The target was a glutaredoxin domain-containing protein from Geotrichum candidum.

Target sequence: MANQQLRAKIEATIKEFPVVVYSKSYCPYCQRTKALLRSLDVEGLKVFELDTLGDEGKQIQDELYEITGQRTVPNIFIGGKHIGGNSDLQQLESSGKLKDLLKEAGAL

Starting minibinder sequence: DYEKELFSVLQMLILAVKLDAPDEDYKSVAEFAVKELGVKKLDVIVPDSKGRRKRIRGAPKGDNVVLSVESKPSKKGPPLEVKVQ

The two are predicted to dock like this:
Amino acid sequence: MANQQLRAKIEATIKEFPVVVYSKSYCPYCQRTKALLRSLDVEGLKVFELDTLGDEGKQIQDELYEITGQRTVPNIFIGGKHIGGNSDLQQLESSGKLKDLLKEAGAL
Amino acid sequence: DYEKELFSVLQMLILAVKLDAPDEDYKSVAEFAVKELGVKKLDVIVPDSKGRRKRIRGAPKGDNVVLSVESKPSKKGPPLEVKVQ
Repeated sequence: MANQQLRAKIEATIKEFPVVVYSKSYCPYCQRTKALLRSLDVEGLKVFELDTLGDEGKQIQDELYEITGQRTVPNIFIGGKHIGGNSDLQQLESSGKLKDLLKEAGAL
Repeated sequence: DYEKELFSVLQMLILAVKLDAPDEDYKSVAEFAVKELGVKKLDVIVPDSKGRRKRIRGAPKGDNVVLSVESKPSKKGPPLEVKVQ
């Protein structure tokens, strides 16, 4: 189910911050995503812990699924682009592409 | 370090129960334990704040993880049980 006002808010957030991670505080894959990004000292990292946002967090997760096709967390955006989850982020790092993408987004 | 990561996963399971996480979220925690840490059997009982207990069981099966999550009213017994292989 689409929420047009919520979608606009999410899309504005993704464009405003160089790196956005939708997360849950008890998710170990989310912890690995946050640990990698923090180890690189990225600027403009915005993290939403959806499990702490009550019903709005559930609505955000549903709207992210409508926007991206991905329901799972972590749900990662860099420079307005949907990256995917932790495995996608780790692959970018292991292939040497993550820092270039972060620089393009203004996070490095 | 395996022991520190395993301890962290167990703390995340406790937090998930405290926050009344939906059952699908326990799957990602159990999958991490099995696939990333090599846990061969996870069997954890965590009491929630509402007088119930949640039992989370996971084990590898081929390329997948078999997960079982139960939630039952509280009964007499230890408040936290952890079995990991």

All structures and binding effects described here were computed, and none was measured.

The first step introduced E5K+F32M, and the complex was predicted to be much less stable. In the starting design, binder Glu5 on helix 1 formed a salt bridge with target Arg32, while binder Phe32 on helix 2 packed against target Pro28, Tyr29 and Arg32. The variant could not be placed reliably on the target. Lysine probably repelled the arginine, and methionine lacked the flat ring of phenylalanine, but their effects could not be separated. The starting design remained the incumbent.

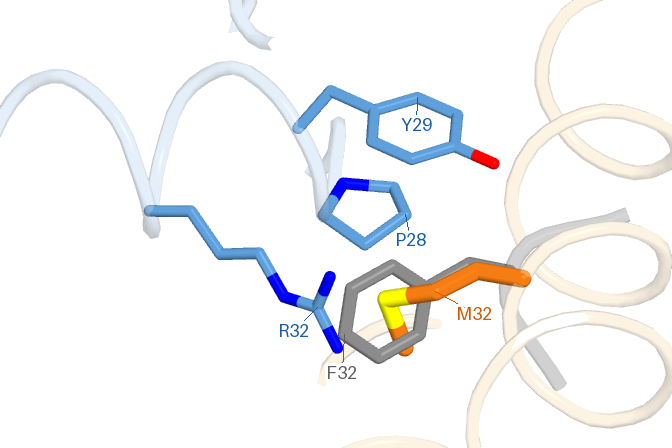
F32M near target Pro28, Tyr29 and Arg32, with the old side chain in gray, the new one in orange and target residues in blue. Only one of the repeated predictions is pictured each time, with dashes for its possible hydrogen bonds; the description keeps to bonds found in a majority of the models.

Computed against the incumbent, A16V was strongly negative for binding and was discarded. Binder Ala16, on helix 1, lay against target Tyr26, and valine kept that contact, so no lost interaction explained the result. The branched side chain may have been too bulky beside the ring, and valine also favors helices less than alanine does.

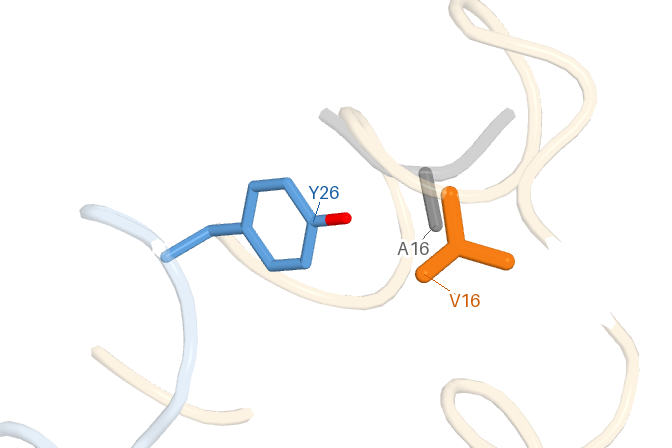
A16V beside target Tyr26, with the old binder superimposed on the new pose.

With E31W, the binder's predicted hold on the target loosened, and the replacement was dropped. Binder Glu31, on helix 2, only grazed target Tyr29, and the larger tryptophan did no more. Binder Glu36 gained a hydrogen bond to the same tyrosine. These contacts did not account for the decline.

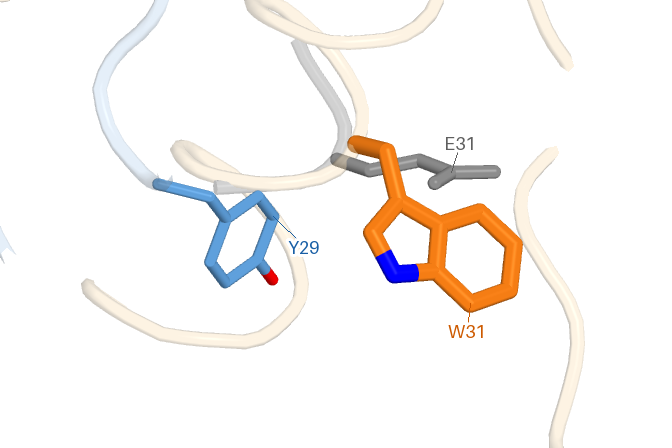
E31W and target Tyr29.

For A21L+F32W, predicted binding fell sharply. Binder Ala21, in the loop between the helices, had rested on target Tyr26, and binder Phe32 had covered the patch of target Pro28, Tyr29 and Arg32. No dependable binding arrangement emerged for the variant. Both replacements added bulk where the chains already met, so crowding at either site was plausible. Neither was kept.

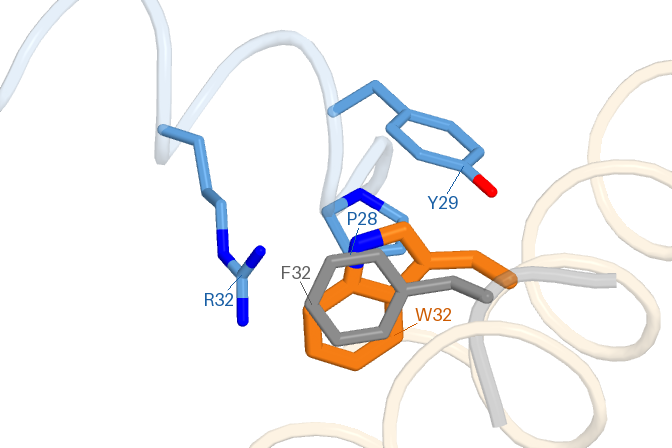
F32W with target Pro28, Tyr29 and Arg32, the variant being overlaid on the earlier design's pose.

The model suggested that D25A+F32L left affinity far lower than before, and the incumbent stood. Binder Asp25, on helix 2, had packed against target Lys24 and Tyr26, forming a salt bridge with the lysine and a hydrogen bond with the tyrosine. An alanine side chain could supply neither polar interaction, and leucine at binder position 32 offered no aromatic face. The variant's position on the target was uncertain, and either loss could have been responsible.

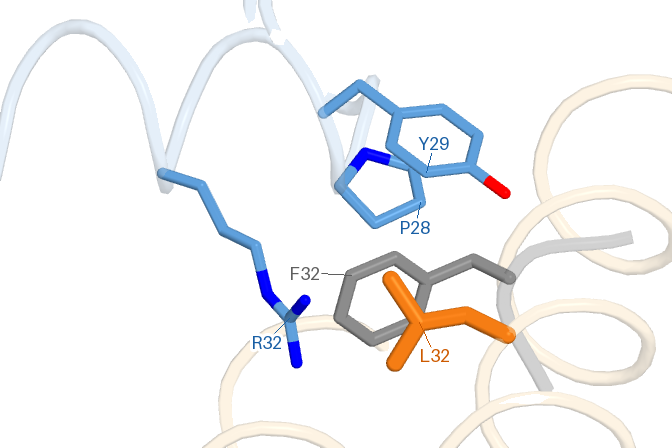
F32L alongside target Pro28, Tyr29 and Arg32.

Of the incumbent and the E5D+F32Y variant, the incumbent was the better predicted binder by a wide margin and was retained. Binder Tyr32 packed against the same residues as phenylalanine, target Pro28, Tyr29 and Arg32. Binder Asp5, however, made no lasting contact, and the salt bridge from this position to target Arg32 disappeared. Aspartate has the charge of glutamate but is one methylene shorter, which suggested that reach mattered. A penalty from the added tyrosine hydroxyl could not be excluded.

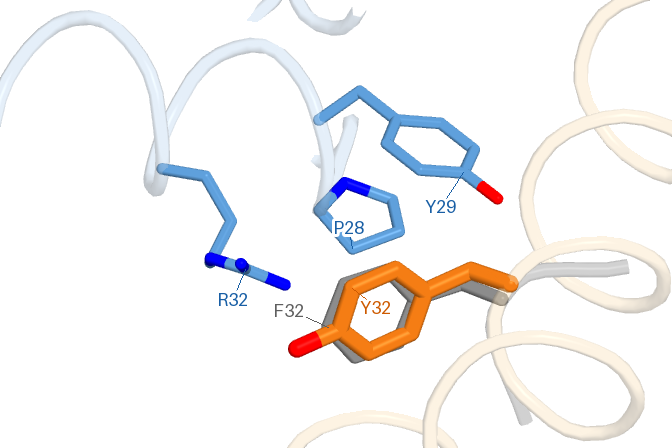
F32Y next to target Pro28, Tyr29 and Arg32.

When the binder acquired L19K+D23E, the complex was predicted to be more stable, and this variant became the incumbent. Binder Leu19, on helix 1, had packed against target Tyr26 and Asp51, leaving a hydrocarbon side chain next to a carboxylate. Lys19 instead formed a salt bridge with Asp51. Binder position 23, on helix 2, had no steady contact with the target as either aspartate or glutamate. The new charge pair was the likelier source of the gain, although the replacements were not tested separately.

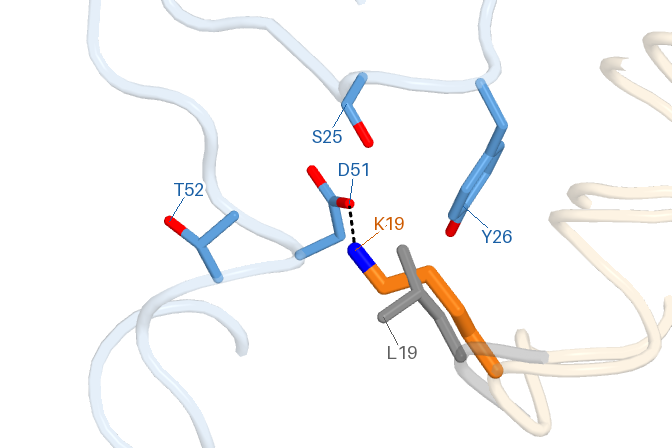
L19K among target Ser25, Tyr26, Asp51 and Thr52.

The computed effect of E24Y, relative to the new incumbent, was a large loss of binding, and it was not adopted. Binder Glu24, on helix 2, had not engaged the target consistently, yet the tyrosine variant had no well-defined placement. Direct contacts offered no explanation. Exchanging an acid for a large aromatic group next to binder Asp25 may have disturbed the local structure or charge balance.

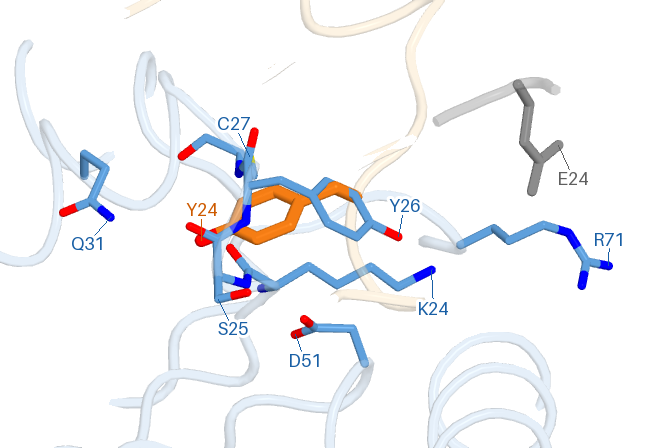
E24Y superimposed on the earlier design's pose, with target Lys24, Ser25, Tyr26, Cys27, Gln31, Asp51 and Arg71.

With P60V, the modelled hold on the target was essentially unchanged, and the incumbent was kept. Binder position 60, on strand 2, made no persistent target contact with either side chain, consistent with a site outside the interface.

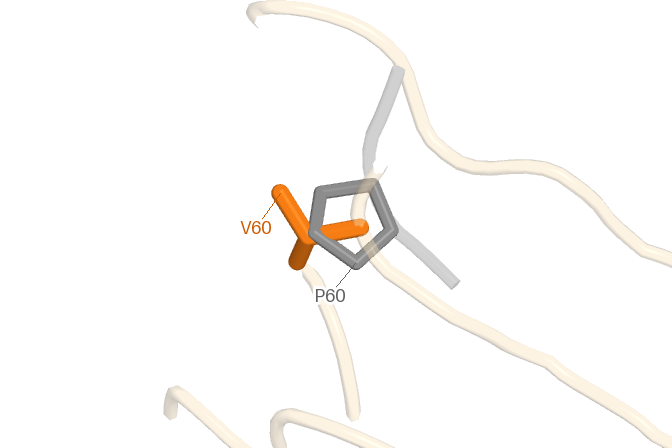
P60V, with no target residue close enough to be drawn.

On introducing K19H, predicted binding dropped steeply, so lysine stayed. Binder His19 packed against target Tyr26 and hydrogen-bonded to target Asp51, and binder Leu15 picked up a contact with target Ser25, but the salt bridge was gone. Histidine is shorter than lysine and mostly uncharged at neutral pH. Together with the earlier leucine, it suggested that Asp51 was best matched by a full positive charge on a long side chain, for which extra packing was a poor substitute.

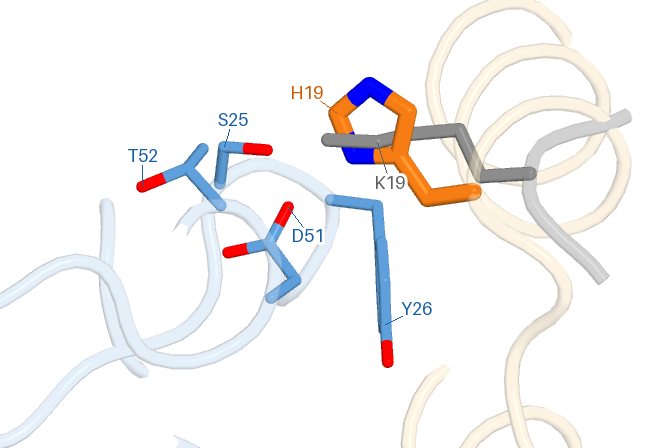
K19H with target Ser25, Tyr26, Asp51 and Thr52.

According to the model, S28K+V29I left affinity well below that of the incumbent, and the pair was set aside. On helix 2, binder Ser28 had only brushed target Tyr29, while binder Val29 had packed against target Pro28. The variant did not settle into a credible complex. A long, charged lysine at the interface edge or a larger side chain against the proline could have interfered, and this step alone did not distinguish them.

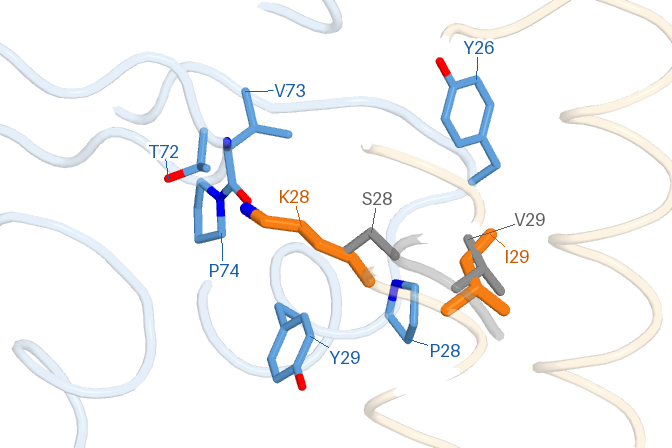
V29I and S28K overlaid on the earlier design's pose, with target Tyr26, Pro28, Tyr29, Thr72, Val73 and Pro74.

Between the incumbent and the F32M+L37E variant, the prediction heavily favored the incumbent, which stayed in place. Binder Leu37, on helix 2, had made only marginal contact with target Arg32. A glutamate there could in principle have paired with the arginine, but no trustworthy arrangement of the complex was obtained. Loss of the binder's Phe32 ring was again a plausible cause, as was placing a charge where leucine may have supported the fold.

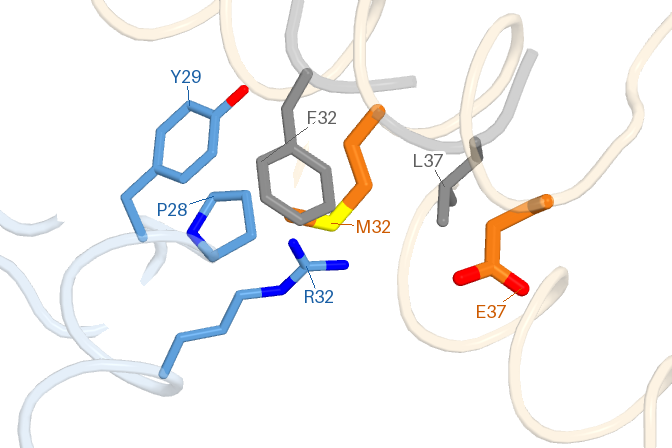
F32M and L37E near target Pro28, Tyr29 and Arg32.

Once the binder carried R52K+S74I, the complex was expected to be about as stable as before, and the incumbent was not replaced. Neither binder position 52, on strand 2, nor position 74, in a loop, touched the target steadily before or after. Elsewhere, binder Met12, Leu15 and Lys19 gained packing against target Cys27, Ser25 and Tyr26, respectively, without a discernible predicted benefit.

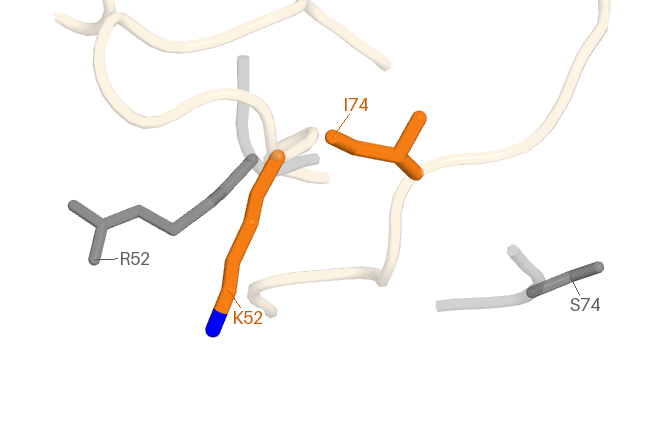
R52K and S74I, with no target residue within drawing range.

The computed outcome of A33L was flat for binding, and it was not carried forward. Although binder position 33 followed Phe32 directly on helix 2, neither alanine nor leucine maintained contact with the target. Successive helical residues point in different directions, which probably allowed the added bulk to avoid the interface.

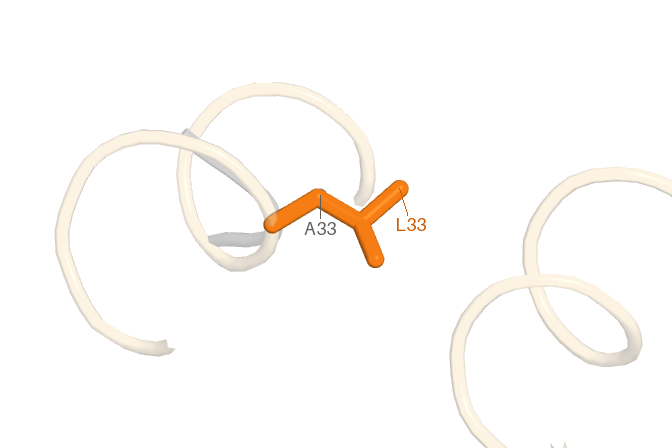
A33L, with no target residue near enough to appear.

With A21M, the predicted hold on the target weakened greatly, and alanine was retained. Binder Met21 preserved the loop's packing on target Tyr26 and extended to target Asp51, while binder Lys19 lost its salt bridge to that aspartate. The longer side chain appeared to intrude on the charge pair, trading it for a nonpolar contact with a carboxylate. The earlier leucine variant was also consistent with limited room here, although it had included a second replacement and preceded Lys19.

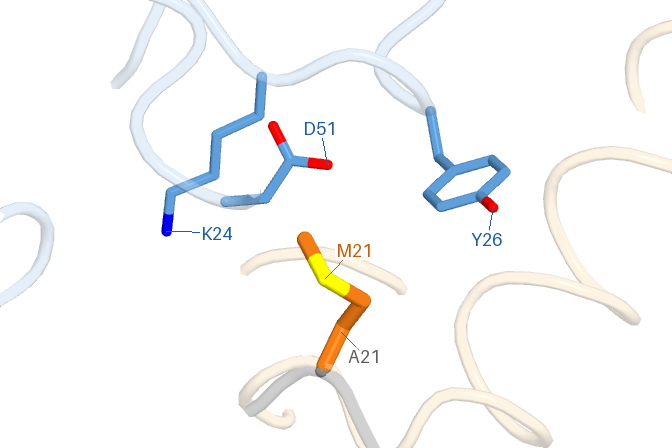
A21M beside target Lys24, Tyr26 and Asp51.

For V29I+R57K, predicted binding stayed about level, leaving the incumbent unchanged. Binder Ile29 packed against target Pro28 as valine had, and binder Lys19 added packing on target Tyr26. Binder position 57, on strand 2, remained without a regular target partner. Isoleucine thus appeared tolerable against the proline, which pointed to S28K as the more likely cause of the loss seen with S28K+V29I.

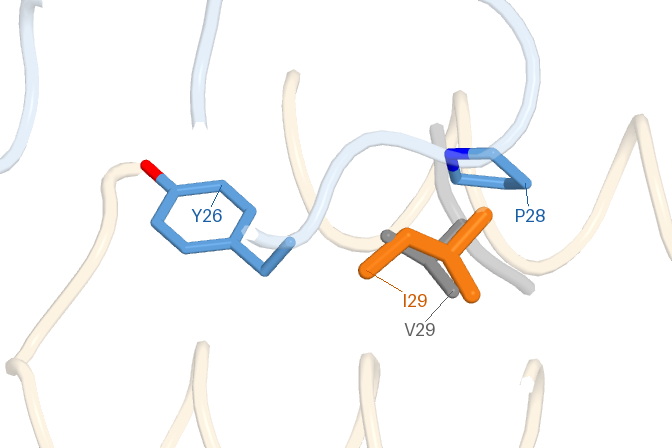
V29I with target Tyr26 and Pro28.

The model suggested that Y26M raised affinity above that of the incumbent, and the replacement was adopted. This tyrosine was the binder's own Tyr26, on helix 2, and neither it nor methionine made sustained contact with the target. Binder Glu31, however, gained a hydrogen bond to target Tyr29. The effect was presumably indirect, perhaps a small repacking that repositioned the helix, but the contacts did not establish a mechanism.

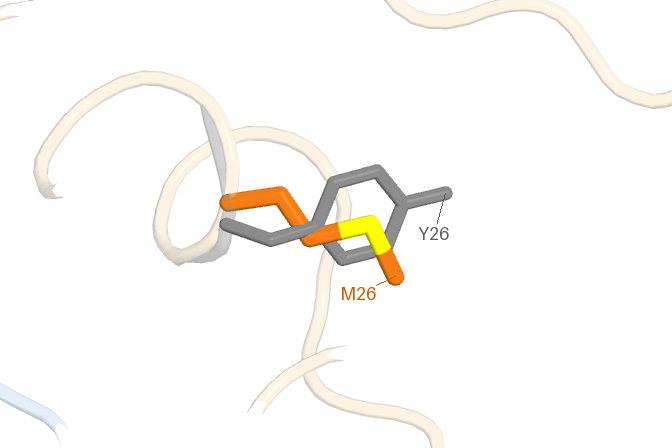
Binder replacement Y26M, with no target residue close enough to be shown.

The best design overall carried L19K+D23E+Y26M. It was predicted to bind far better than the starting design, and its interface was modelled with confidence.

Final minibinder sequence: DYEKELFSVLQMLILAVKKDAPEEDMKSVAEFAVKELGVKKLDVIVPDSKGRRKRIRGAPKGDNVVLSVESKPSKKGPPLEVKVQ

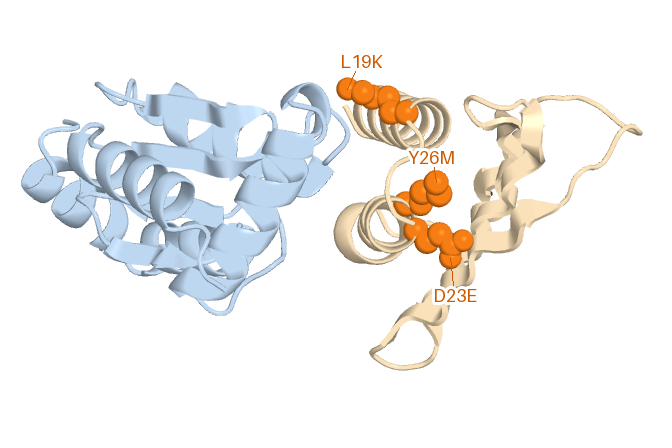
The whole final complex, with the target in pale blue, the binder in pale orange and side chains that differ from the start as orange spheres.

Taken together, the predictions favored close packing around target Tyr26 and Pro28, flanked by complementary charges. Binder Met12, Leu15, Ala16 and Ala21 supplied nonpolar surface for target Tyr26, with Met12 also reaching target Pro28 and Gln31. Binder position 29 accepted valine or isoleucine against the proline. Phenylalanine was the best-supported choice at binder position 32, over target Pro28, Tyr29 and Arg32, although every alternative was tested alongside another replacement. The favored polar pattern paired binder Lys19 with target Asp51, binder Asp25 with target Lys24 and Tyr26, and binder Glu5 and Glu36 with target Arg32. Methionine at binder position 26 was preferred to tyrosine and came with a hydrogen bond from binder Glu31 to target Tyr29.

The predictions argued against enlarging binder Ala16 or Ala21, giving up the positive charge at position 19, and placing bulky aromatics at positions 24 or 31. Less certainly, because the replacements came in pairs, they also disfavored shortening or reversing the acid at binder position 5, removing the acid at position 25, and introducing lysine at position 28.